Mutating a nanobody against ribosomal protein bS6

The target was small ribosomal subunit protein bS6 from Enterobacterales: MNHYEIVLMIHPDRSDEVGRIISCLKRNVMNANGKVHRLEDWGRRQLAYPISKMHKAHYILMNLEVPKGSIQSIENDLRSDDNIFRKIILRTKRPFSERSPMIKFQDEASSKERT

The starting nanobody, numbered sequentially and not by an antibody scheme, was: QVQLVESGGGLVQAGGSLRLSCAASGFTIGDYWAWWYRQAPGKEREWVAAISSGNGNTWYADSVKGRFTISRDNAKNTVYLQMNSLKPEDTAVYYCNVLRSGRGVPVEDYWGQGTQVTVSA

Predicted starting complex, target first:
Amino acid sequence: MNHYEIVLMIHPDRSDEVGRIISCLKRNVMNANGKVHRLEDWGRRQLAYPISKMHKAHYILMNLEVPKGSIQSIENDLRSDDNIFRKIILRTKRPFSERSPMIKFQDEASSKERT
Amino acid sequence: QVQLVESGGGLVQAGGSLRLSCAASGFTIGDYWAWWYRQAPGKEREWVAAISSGNGNTWYADSVKGRFTISRDNAKNTVYLQMNSLKPEDTAVYYCNVLRSGRGVPVEDYWGQGTQVTVSA
Repeated sequence: MNHYEIVLMIHPDRSDEVGRIISCLKRNVMNANGKVHRLEDWGRRQLAYPISKMHKAHYILMNLEVPKGSIQSIENDLRSDDNIFRKIILRTKRPFSERSPMIKFQDEASSKERT
Repeated sequence: QVQLVESGGGLVQAGGSLRLSCAASGFTIGDYWAWWYRQAPGKEREWVAAISSGNGNTWYADSVKGRFTISRDNAKNTVYLQMNSLKPEDTAVYYCNVLRSGRGVPVEDYWGQGTQVTVSA
């Protein structure tokens, strides 16, 4: 079993696809006899710099445990989804981290409509 | 003792309605993301609907959008799937699944046993 941290950056106009993307990814992990160790919906966030002309993204953080070699299939499915304009997949030594070092998005839920 | 118990499946004619329930005991269902999945014989399990923990945002597979509604009643510790305008293609075993998530909290992933839904022409 290998452990991964995945950050998905989803088009901000496609937030209605977020639940589907998570649900399909979770199904793929389940079909590989893996586990989901973290799921955080960070909501729409301003990007530190534009990516593909985007200034915002809907961020999803997940930590996965899947068998050796299963991550390729998961990555291929994510790549085929046009709603995801960037993904970051990092192999980790631990099941999950209590704190992601990426970007602070706390209180997004309480301020969801601000952006 | 932790349990997730589905109910409300059965035989219904096309165009009819059913309401599935997923009752949780031993934990607070509002702290969990909840899903309905379904599996027809000889097919892969597919996602049907999702509701997020906390504020209860909802999402649906294209095949059920506009016909099915996922909801949660925290007072009854129960997640529901209201299924309207049922089609024979909706025939499957329906599974309730919940996942606790949060910063620094180990994930707990629970599945129900499934409930059969059969839609006759």

All structures and effects described here were computed, and none was measured in an experiment.

The first trial changed the nanobody's Gly102 to Ser, Gly104 to Val and Val107 to Leu, all in CDR3. Predicted binding was weaker than for the starting design, which remained the parent. Val107 had rested against the target's His37, while both glycines only grazed the target. The variant could not be placed reliably, so any explanation is tentative, but the larger side chains may have restricted the loop.

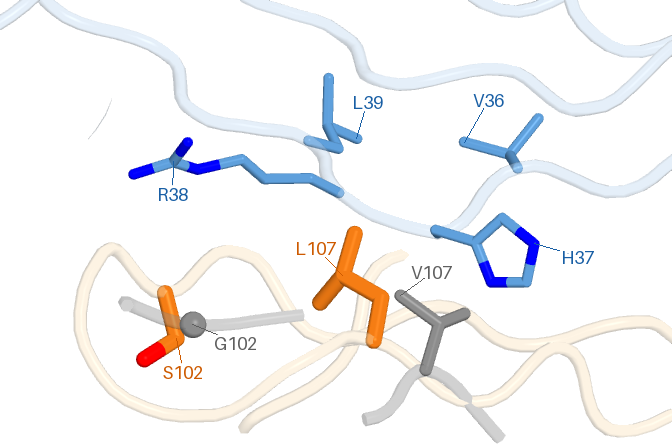
Val107 to Leu and Gly102 to Ser near the target's His37 and Arg38, with old side chains in gray, new ones in orange and target residues in blue. Only one of the repeated predictions is pictured each time, with dashes for its possible hydrogen bonds; only those that persist from model to model count as bonds in the text.

The second trial combined Ala50 to Pro in CDR2 with Gly102 to Ser and Asp109 to Glu in CDR3. Predicted binding became much stronger, and this variant became the parent. Glu109 kept the salt bridge to the target's Lys26, Pro50 lightly touched the target helix at Gly19 and Ser23, and Ser102 made no lasting contact. The nanobody shifted, so that its Trp33 took over from Ser101 in hydrogen bonding to the backbone of target Leu39. Its Trp33 also reached target Asp41, and its Trp35 reached target Ile22. The longer acid may have allowed this closer seating of the tryptophans while preserving the charge pair, although no single mutation can be credited.

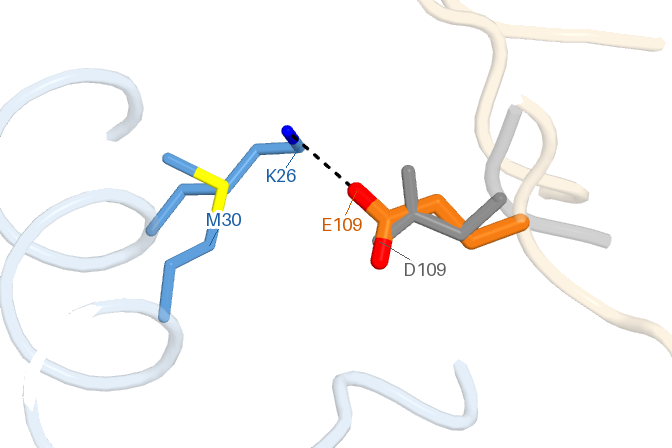
Asp109 to Glu beside the target's Lys26 and Met30.

Next came Arg100 to Asp, Arg103 to Val and Glu109 to Arg. Together they were predicted to be strongly deleterious, and no dependable complex emerged. Neither original arginine had much contact with the target, but Glu109 had paired with its Lys26. Placing a positive charge opposite that lysine was the likeliest problem.

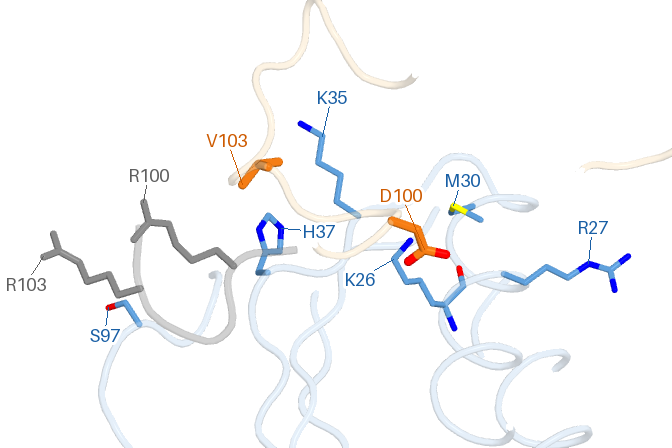
Arg103 to Val and Arg100 to Asp, laid onto the parent's pose, with the target's Lys35, His37 and Ser97.

The fourth trial made Trp35 to Tyr in CDR1, with Asn97 to Asp and Leu99 to Met in CDR3. Predicted binding was far weaker, with no trustworthy pose. Trp35 had lain against the target's Ile22, Lys26 and Leu39 and hydrogen bonded to its Ser23. The nanobody's Asn97 and Leu99 had also met that lysine. Tyrosine's smaller ring may have been unable to supply both the coverage and the hydrogen bond of an indole.

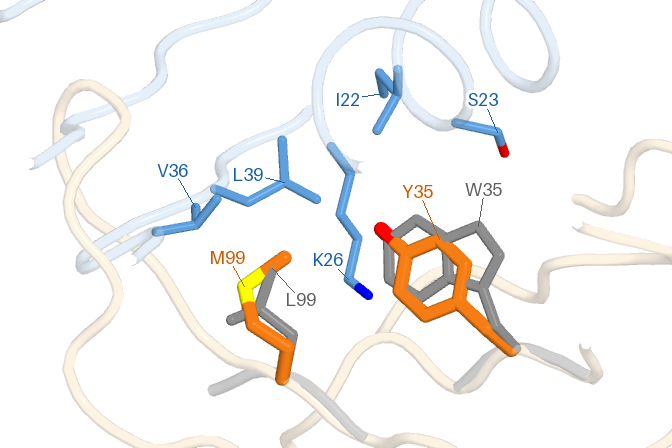
Trp35 to Tyr and Leu99 to Met, laid onto the parent's pose, among the target's Ile22, Ser23, Lys26, Val36 and Leu39.

In the fifth trial, Ser102 to Thr, Arg103 to Lys and Glu109 to Met gave weaker predicted binding. Thr102 and Lys103 merely brushed the target's Phe96. Uncharged Met109 lost the salt bridge to target Lys26, and the nanobody's Leu99 and Trp35 lost contact with target Lys26 and Leu39, respectively. A new contact between its Glu108 and target Met30 apparently did not compensate, again suggesting that position 109 needed an acid.

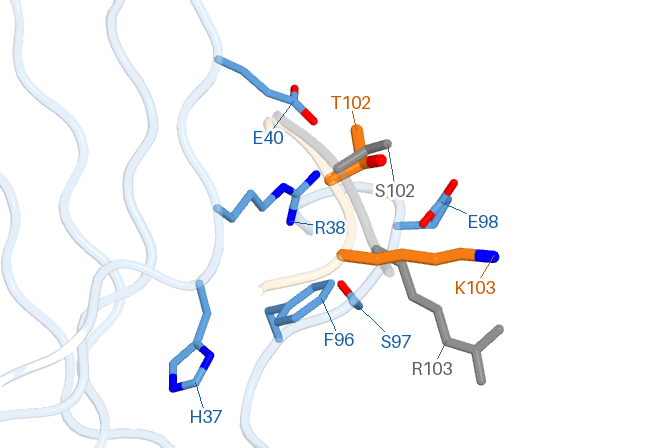
Arg103 to Lys and Ser102 to Thr near the target's Arg38, Glu40 and Phe96.

The sixth trial changed Trp33 to Phe in CDR1, Ser101 to Ile and Arg103 to Ser. The set was predicted to be highly deleterious and left the binding mode uncertain. Phenylalanine lacks the indole NH with which Trp33 could bond to the backbone of target Leu39. Bulky Ile101 may also have fitted poorly beside target Arg38, which the serine had only skimmed.

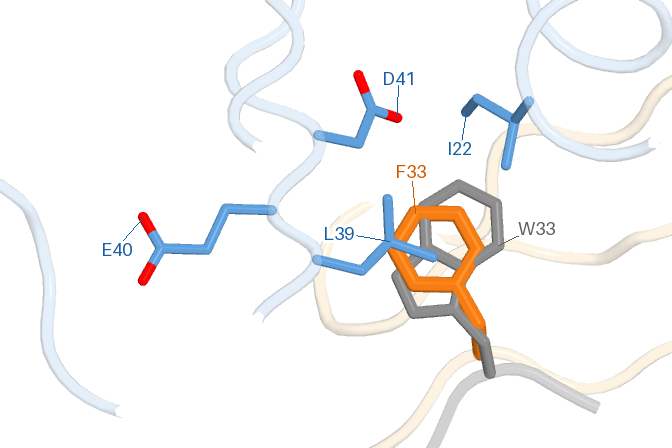
Trp33 to Phe beside the target's Ile22, Leu39, Glu40 and Asp41.

With Asn97 to Ser, Arg100 to Lys and Ser101 to Gly, the seventh trial gave much weaker predicted binding and no credible placement. Of the three original residues, only Asn97 had made a substantial contact, a hydrogen bond to the target's Lys26. Serine may have been too short to maintain it.

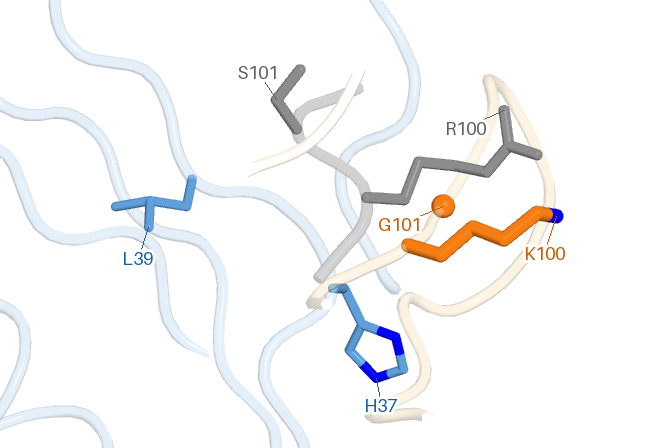
Ser101 to Gly and Arg100 to Lys, laid onto the parent's pose, near the target's His37 and Leu39.

The eighth trial introduced Leu99 to Trp, Ser101 to Thr and Glu108 to Val. Predicted binding was again far weaker, and the model found no convincing complex. Leu99 had fitted against the target's Lys26 and Val36, where tryptophan may have been too large. The other two positions had offered little or no contact to lose.

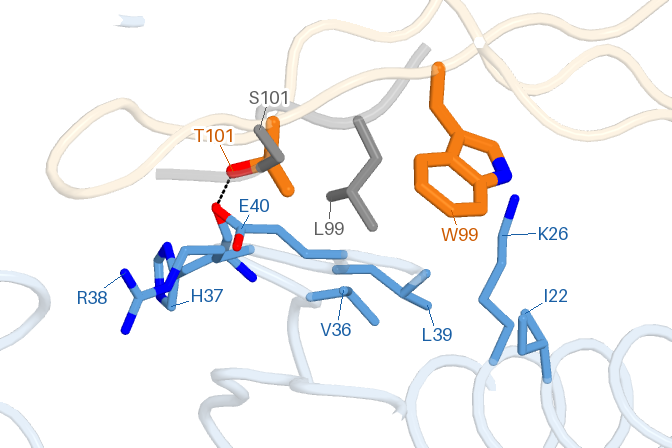
Ser101 to Thr and Leu99 to Trp near the target's Lys26, Val36, Arg38 and Leu39.

Trp33 to Glu, Leu99 to Phe and Glu109 to Asp made up the ninth trial, which was predicted to be strongly deleterious. No reliable pose resulted. Glu33 would have put a charge against the target's nonpolar Ile22 and Leu39 and close to its acidic Asp41. That seems a likelier cause than Asp109, which had formed a salt bridge in the starting design.

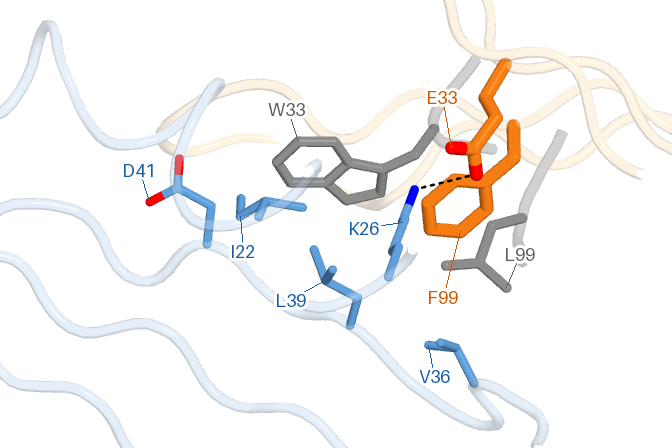
Leu99 to Phe and Trp33 to Glu among the target's Ile22, Lys26, Val36, Leu39 and Asp41.

The tenth trial changed Leu99, Ser102 and Arg103 each to Lys. Predicted binding became much weaker, and the placement was unresolved. Only Leu99 had been in steady contact with the target. A lysine there would have brought positive charge next to target Lys26 and nonpolar Val36, probably a poor match for both.

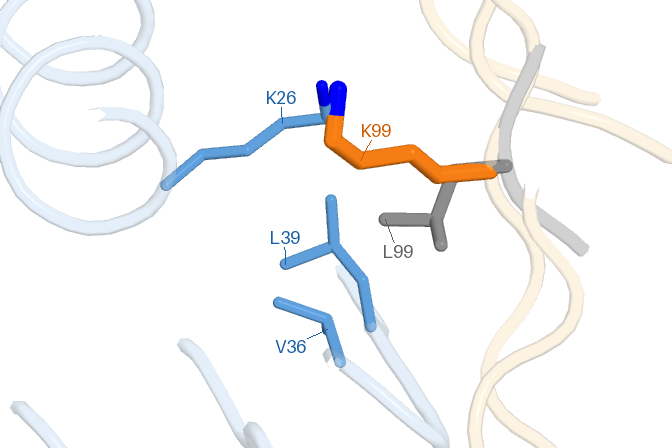
Leu99 to Lys, laid onto the parent's pose, beside the target's Lys26, Val36 and Leu39.

The eleventh trial, Ile29 to Leu in CDR1 with Trp33 to Phe and Leu99 to Phe, was predicted to be deleterious. Position 29 stayed clear of the target, and Phe99 kept the leucine's contacts. Phe33 still covered the target's Ile22, Leu39 and Asp41 and added Glu40, while the nanobody's Ser52 gained a hydrogen bond to target Asp41. The bond to the Leu39 backbone was gone, however, which suggests that tryptophan offered more than aromatic surface. Since a pose survived here, neither phenylalanine alone seems to explain the sixth or ninth trial.

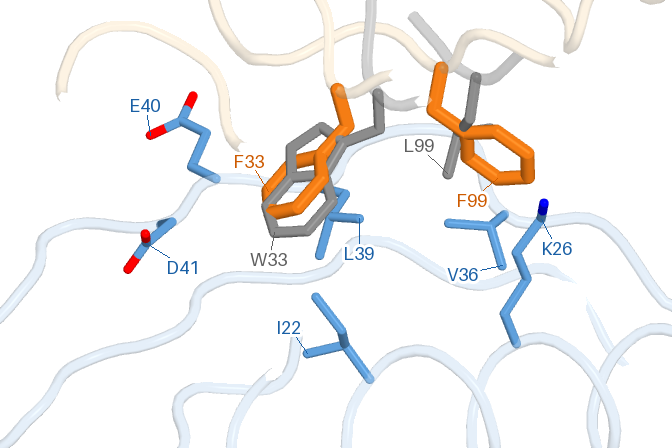
Trp33 to Phe and Leu99 to Phe against the target's Ile22, Lys26, Val36, Leu39 and Asp41.

The twelfth trial changed Ser101 to Gly, Arg103 to Asp and Pro106 to Arg. These mutations were predicted to be strongly beneficial, and the variant became the new parent. The backbones of Gly101 and Ser102 now hydrogen bonded to the target's Arg38, and that of Arg100 paired with the backbone of target Leu39. Asp103 only grazed target Arg38, and Arg106 had no steady partner. Glycine's flexibility and the removal of a positive charge at 103 may have let CDR3 settle along this strand, even though the nanobody's Arg100 came close to the like-charged Arg38. Gly101 had also appeared in the seventh trial, so its effect probably depended on the accompanying mutations.

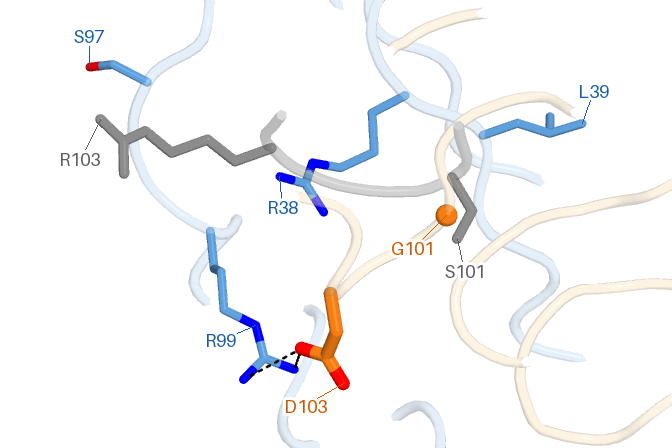
Ser101 to Gly and Arg103 to Asp beside the target's Arg38 and Leu39.

In the thirteenth trial, Pro50 to Ala, Leu99 to Phe and Asp103 to Arg made predicted binding far weaker than for this new parent. Ala50 no longer touched the target's Gly19, and Phe99 exchanged target Lys26 for Arg38. Arg103 gained a backbone hydrogen bond to target Glu40 but pressed against the positive Arg38. As the pose moved, the nanobody lost its bonds from Trp33 to target Leu39 and from framework Tyr37 to target Lys26, along with the contact between Trp35 and target Ile22. The new loop contacts apparently could not make up for these losses.

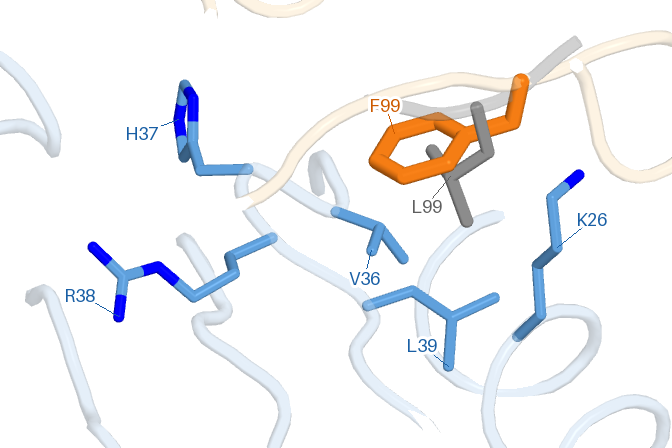
Leu99 to Phe among the target's Lys26, Val36, Arg38 and Leu39.

The fourteenth trial joined Ser53 to Trp and Asn55 to Leu in CDR2 with Gly101 to His. Predicted binding was weaker. In a shifted pose, Trp53 reached the target's Glu40, Arg99 and Ile103, Leu55 met its Asp41, and His101 leaned on its Arg38. But the backbone hydrogen bonds from nanobody residues 100 to 102 all disappeared, suggesting that added side-chain contact was a poor exchange for them.

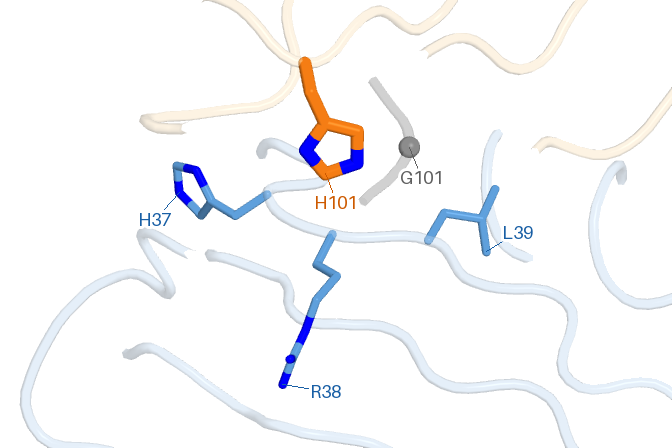
Gly101 to His near the target's His37, Arg38 and Leu39, with the parent laid onto the new pose.

Trp33 to Met, Leu99 to Ile and Arg100 to Thr followed, and were predicted to be highly deleterious. Met33 kept the nonpolar contacts with target Ile22 and Leu39 but lost the hydrogen bond and the contact with Asp41. Ile99 traded target Leu39 for His37, which Thr100 scarcely reached. The pose shifted and the loop's backbone bonds were lost, perhaps because two adjacent beta-branched residues altered its path.

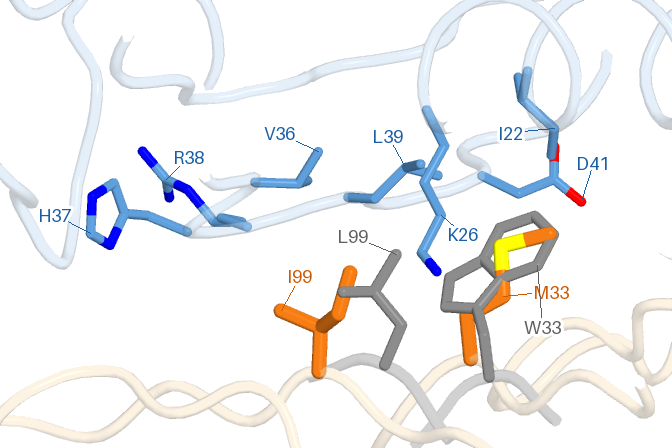
Trp33 to Met and Leu99 to Ile with the target's Ile22, Lys26, Val36, His37 and Leu39.

The sixteenth trial made Arg100 to His, Ser102 to Tyr and Asp103 to Glu, and predicted binding was much weaker. The pose changed, with Tyr102 lying against the target's Ser97, His100 skimming its Val36 and Glu103 out of steady contact. The backbone bonds to target Arg38 and Leu39 vanished, as did a hydrogen bond from the nanobody's Glu108 to target His37. The larger residue at 102 may have drawn the loop off the strand.

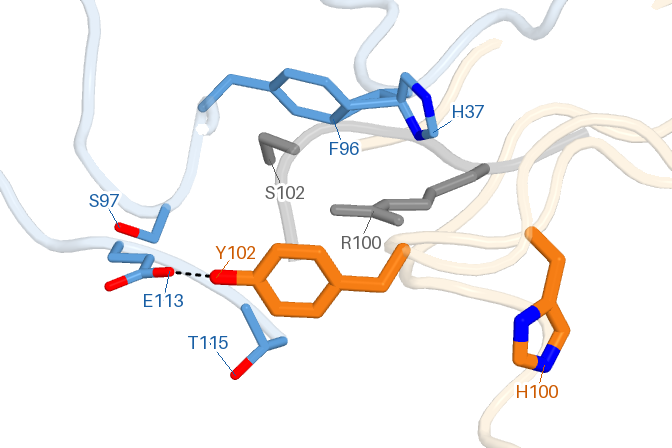
Ser102 to Tyr and Arg100 to His near the target's His37, Phe96 and Ser97, with the parent laid onto the new pose.

The seventeenth trial changed Trp33 to Tyr, Trp35 to Tyr and Gly101 to Ser. This combination was predicted to be strongly deleterious and gave no dependable pose. Both tryptophans had covered the target's Ile22 and Leu39 while making hydrogen bonds. Tyrosine can donate such a bond too, but its hydroxyl sits differently from an indole NH and may have missed those partners.

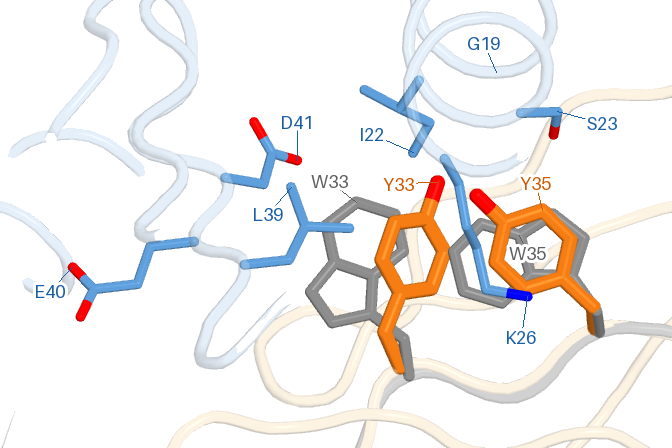
Trp33 to Tyr and Trp35 to Tyr, laid onto the parent's pose, beside the target's Ile22, Ser23, Lys26 and Leu39.

In the eighteenth trial, Arg100 to Ile, Gly101 to Asp and Ser102 to Asp gave far weaker predicted binding. Acids might seem suited to the target's Arg38, yet neither formed a salt bridge. Asp101 lay against target His37, while Ile100 and Asp102 had no lasting contact. The shifted pose lost the loop's backbone bonds and the bond from Glu108 to target His37, and it brought the nanobody's Arg106 near the positive target Lys35. Loop shape seems to have mattered more than the added negative charge.

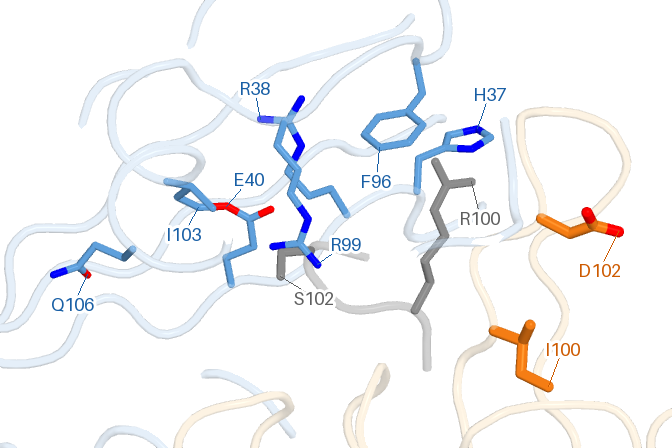
Arg100 to Ile and Ser102 to Asp near the target's His37, Arg38 and Glu40.

The best design overall came from the twelfth trial. It carried Ala50 to Pro, Ser101 to Gly, Gly102 to Ser, Arg103 to Asp, Pro106 to Arg and Asp109 to Glu. Its modelled interface was confident, and its predicted binding was much stronger than at the start. Its sequence was: QVQLVESGGGLVQAGGSLRLSCAASGFTIGDYWAWWYRQAPGKEREWVAPISSGNGNTWYADSVKGRFTISRDNAKNTVYLQMNSLKPEDTAVYYCNVLRGSDGVRVEEYWGQGTQVTVSA

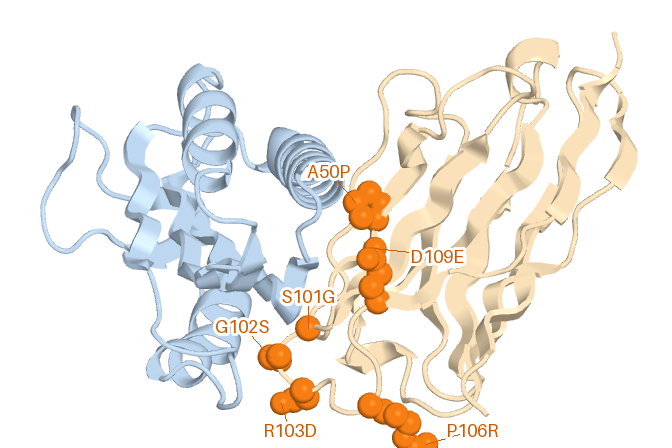
The final complex, with the target in pale blue, the nanobody in pale orange and side chains that differ from the start as orange spheres.

For this target, the predictions favored tryptophans at nanobody positions 33 and 35, which covered target Ile22 and Leu39 while supplying hydrogen bonds, and a medium-sized nonpolar leucine at 99. Target Lys26 was best served by an acid at 109, with hydrogen bonds from the nanobody's Tyr37 and Asn97. In the final model, the nanobody's Trp47 and Trp59 also lay along the target helix, its Asn57 bonded to target Asp41, and its Glu108 engaged target Lys35 and His37. Along target Arg38 and Leu39, the predictions favored backbone hydrogen bonds from Arg100 and the small residues Gly101 and Ser102. They disfavored replacing either tryptophan, placing positive charge at 99 or 109, and adding bulk at 101 or 102. Because every trial changed several residues at once, these preferences are inferences from combinations.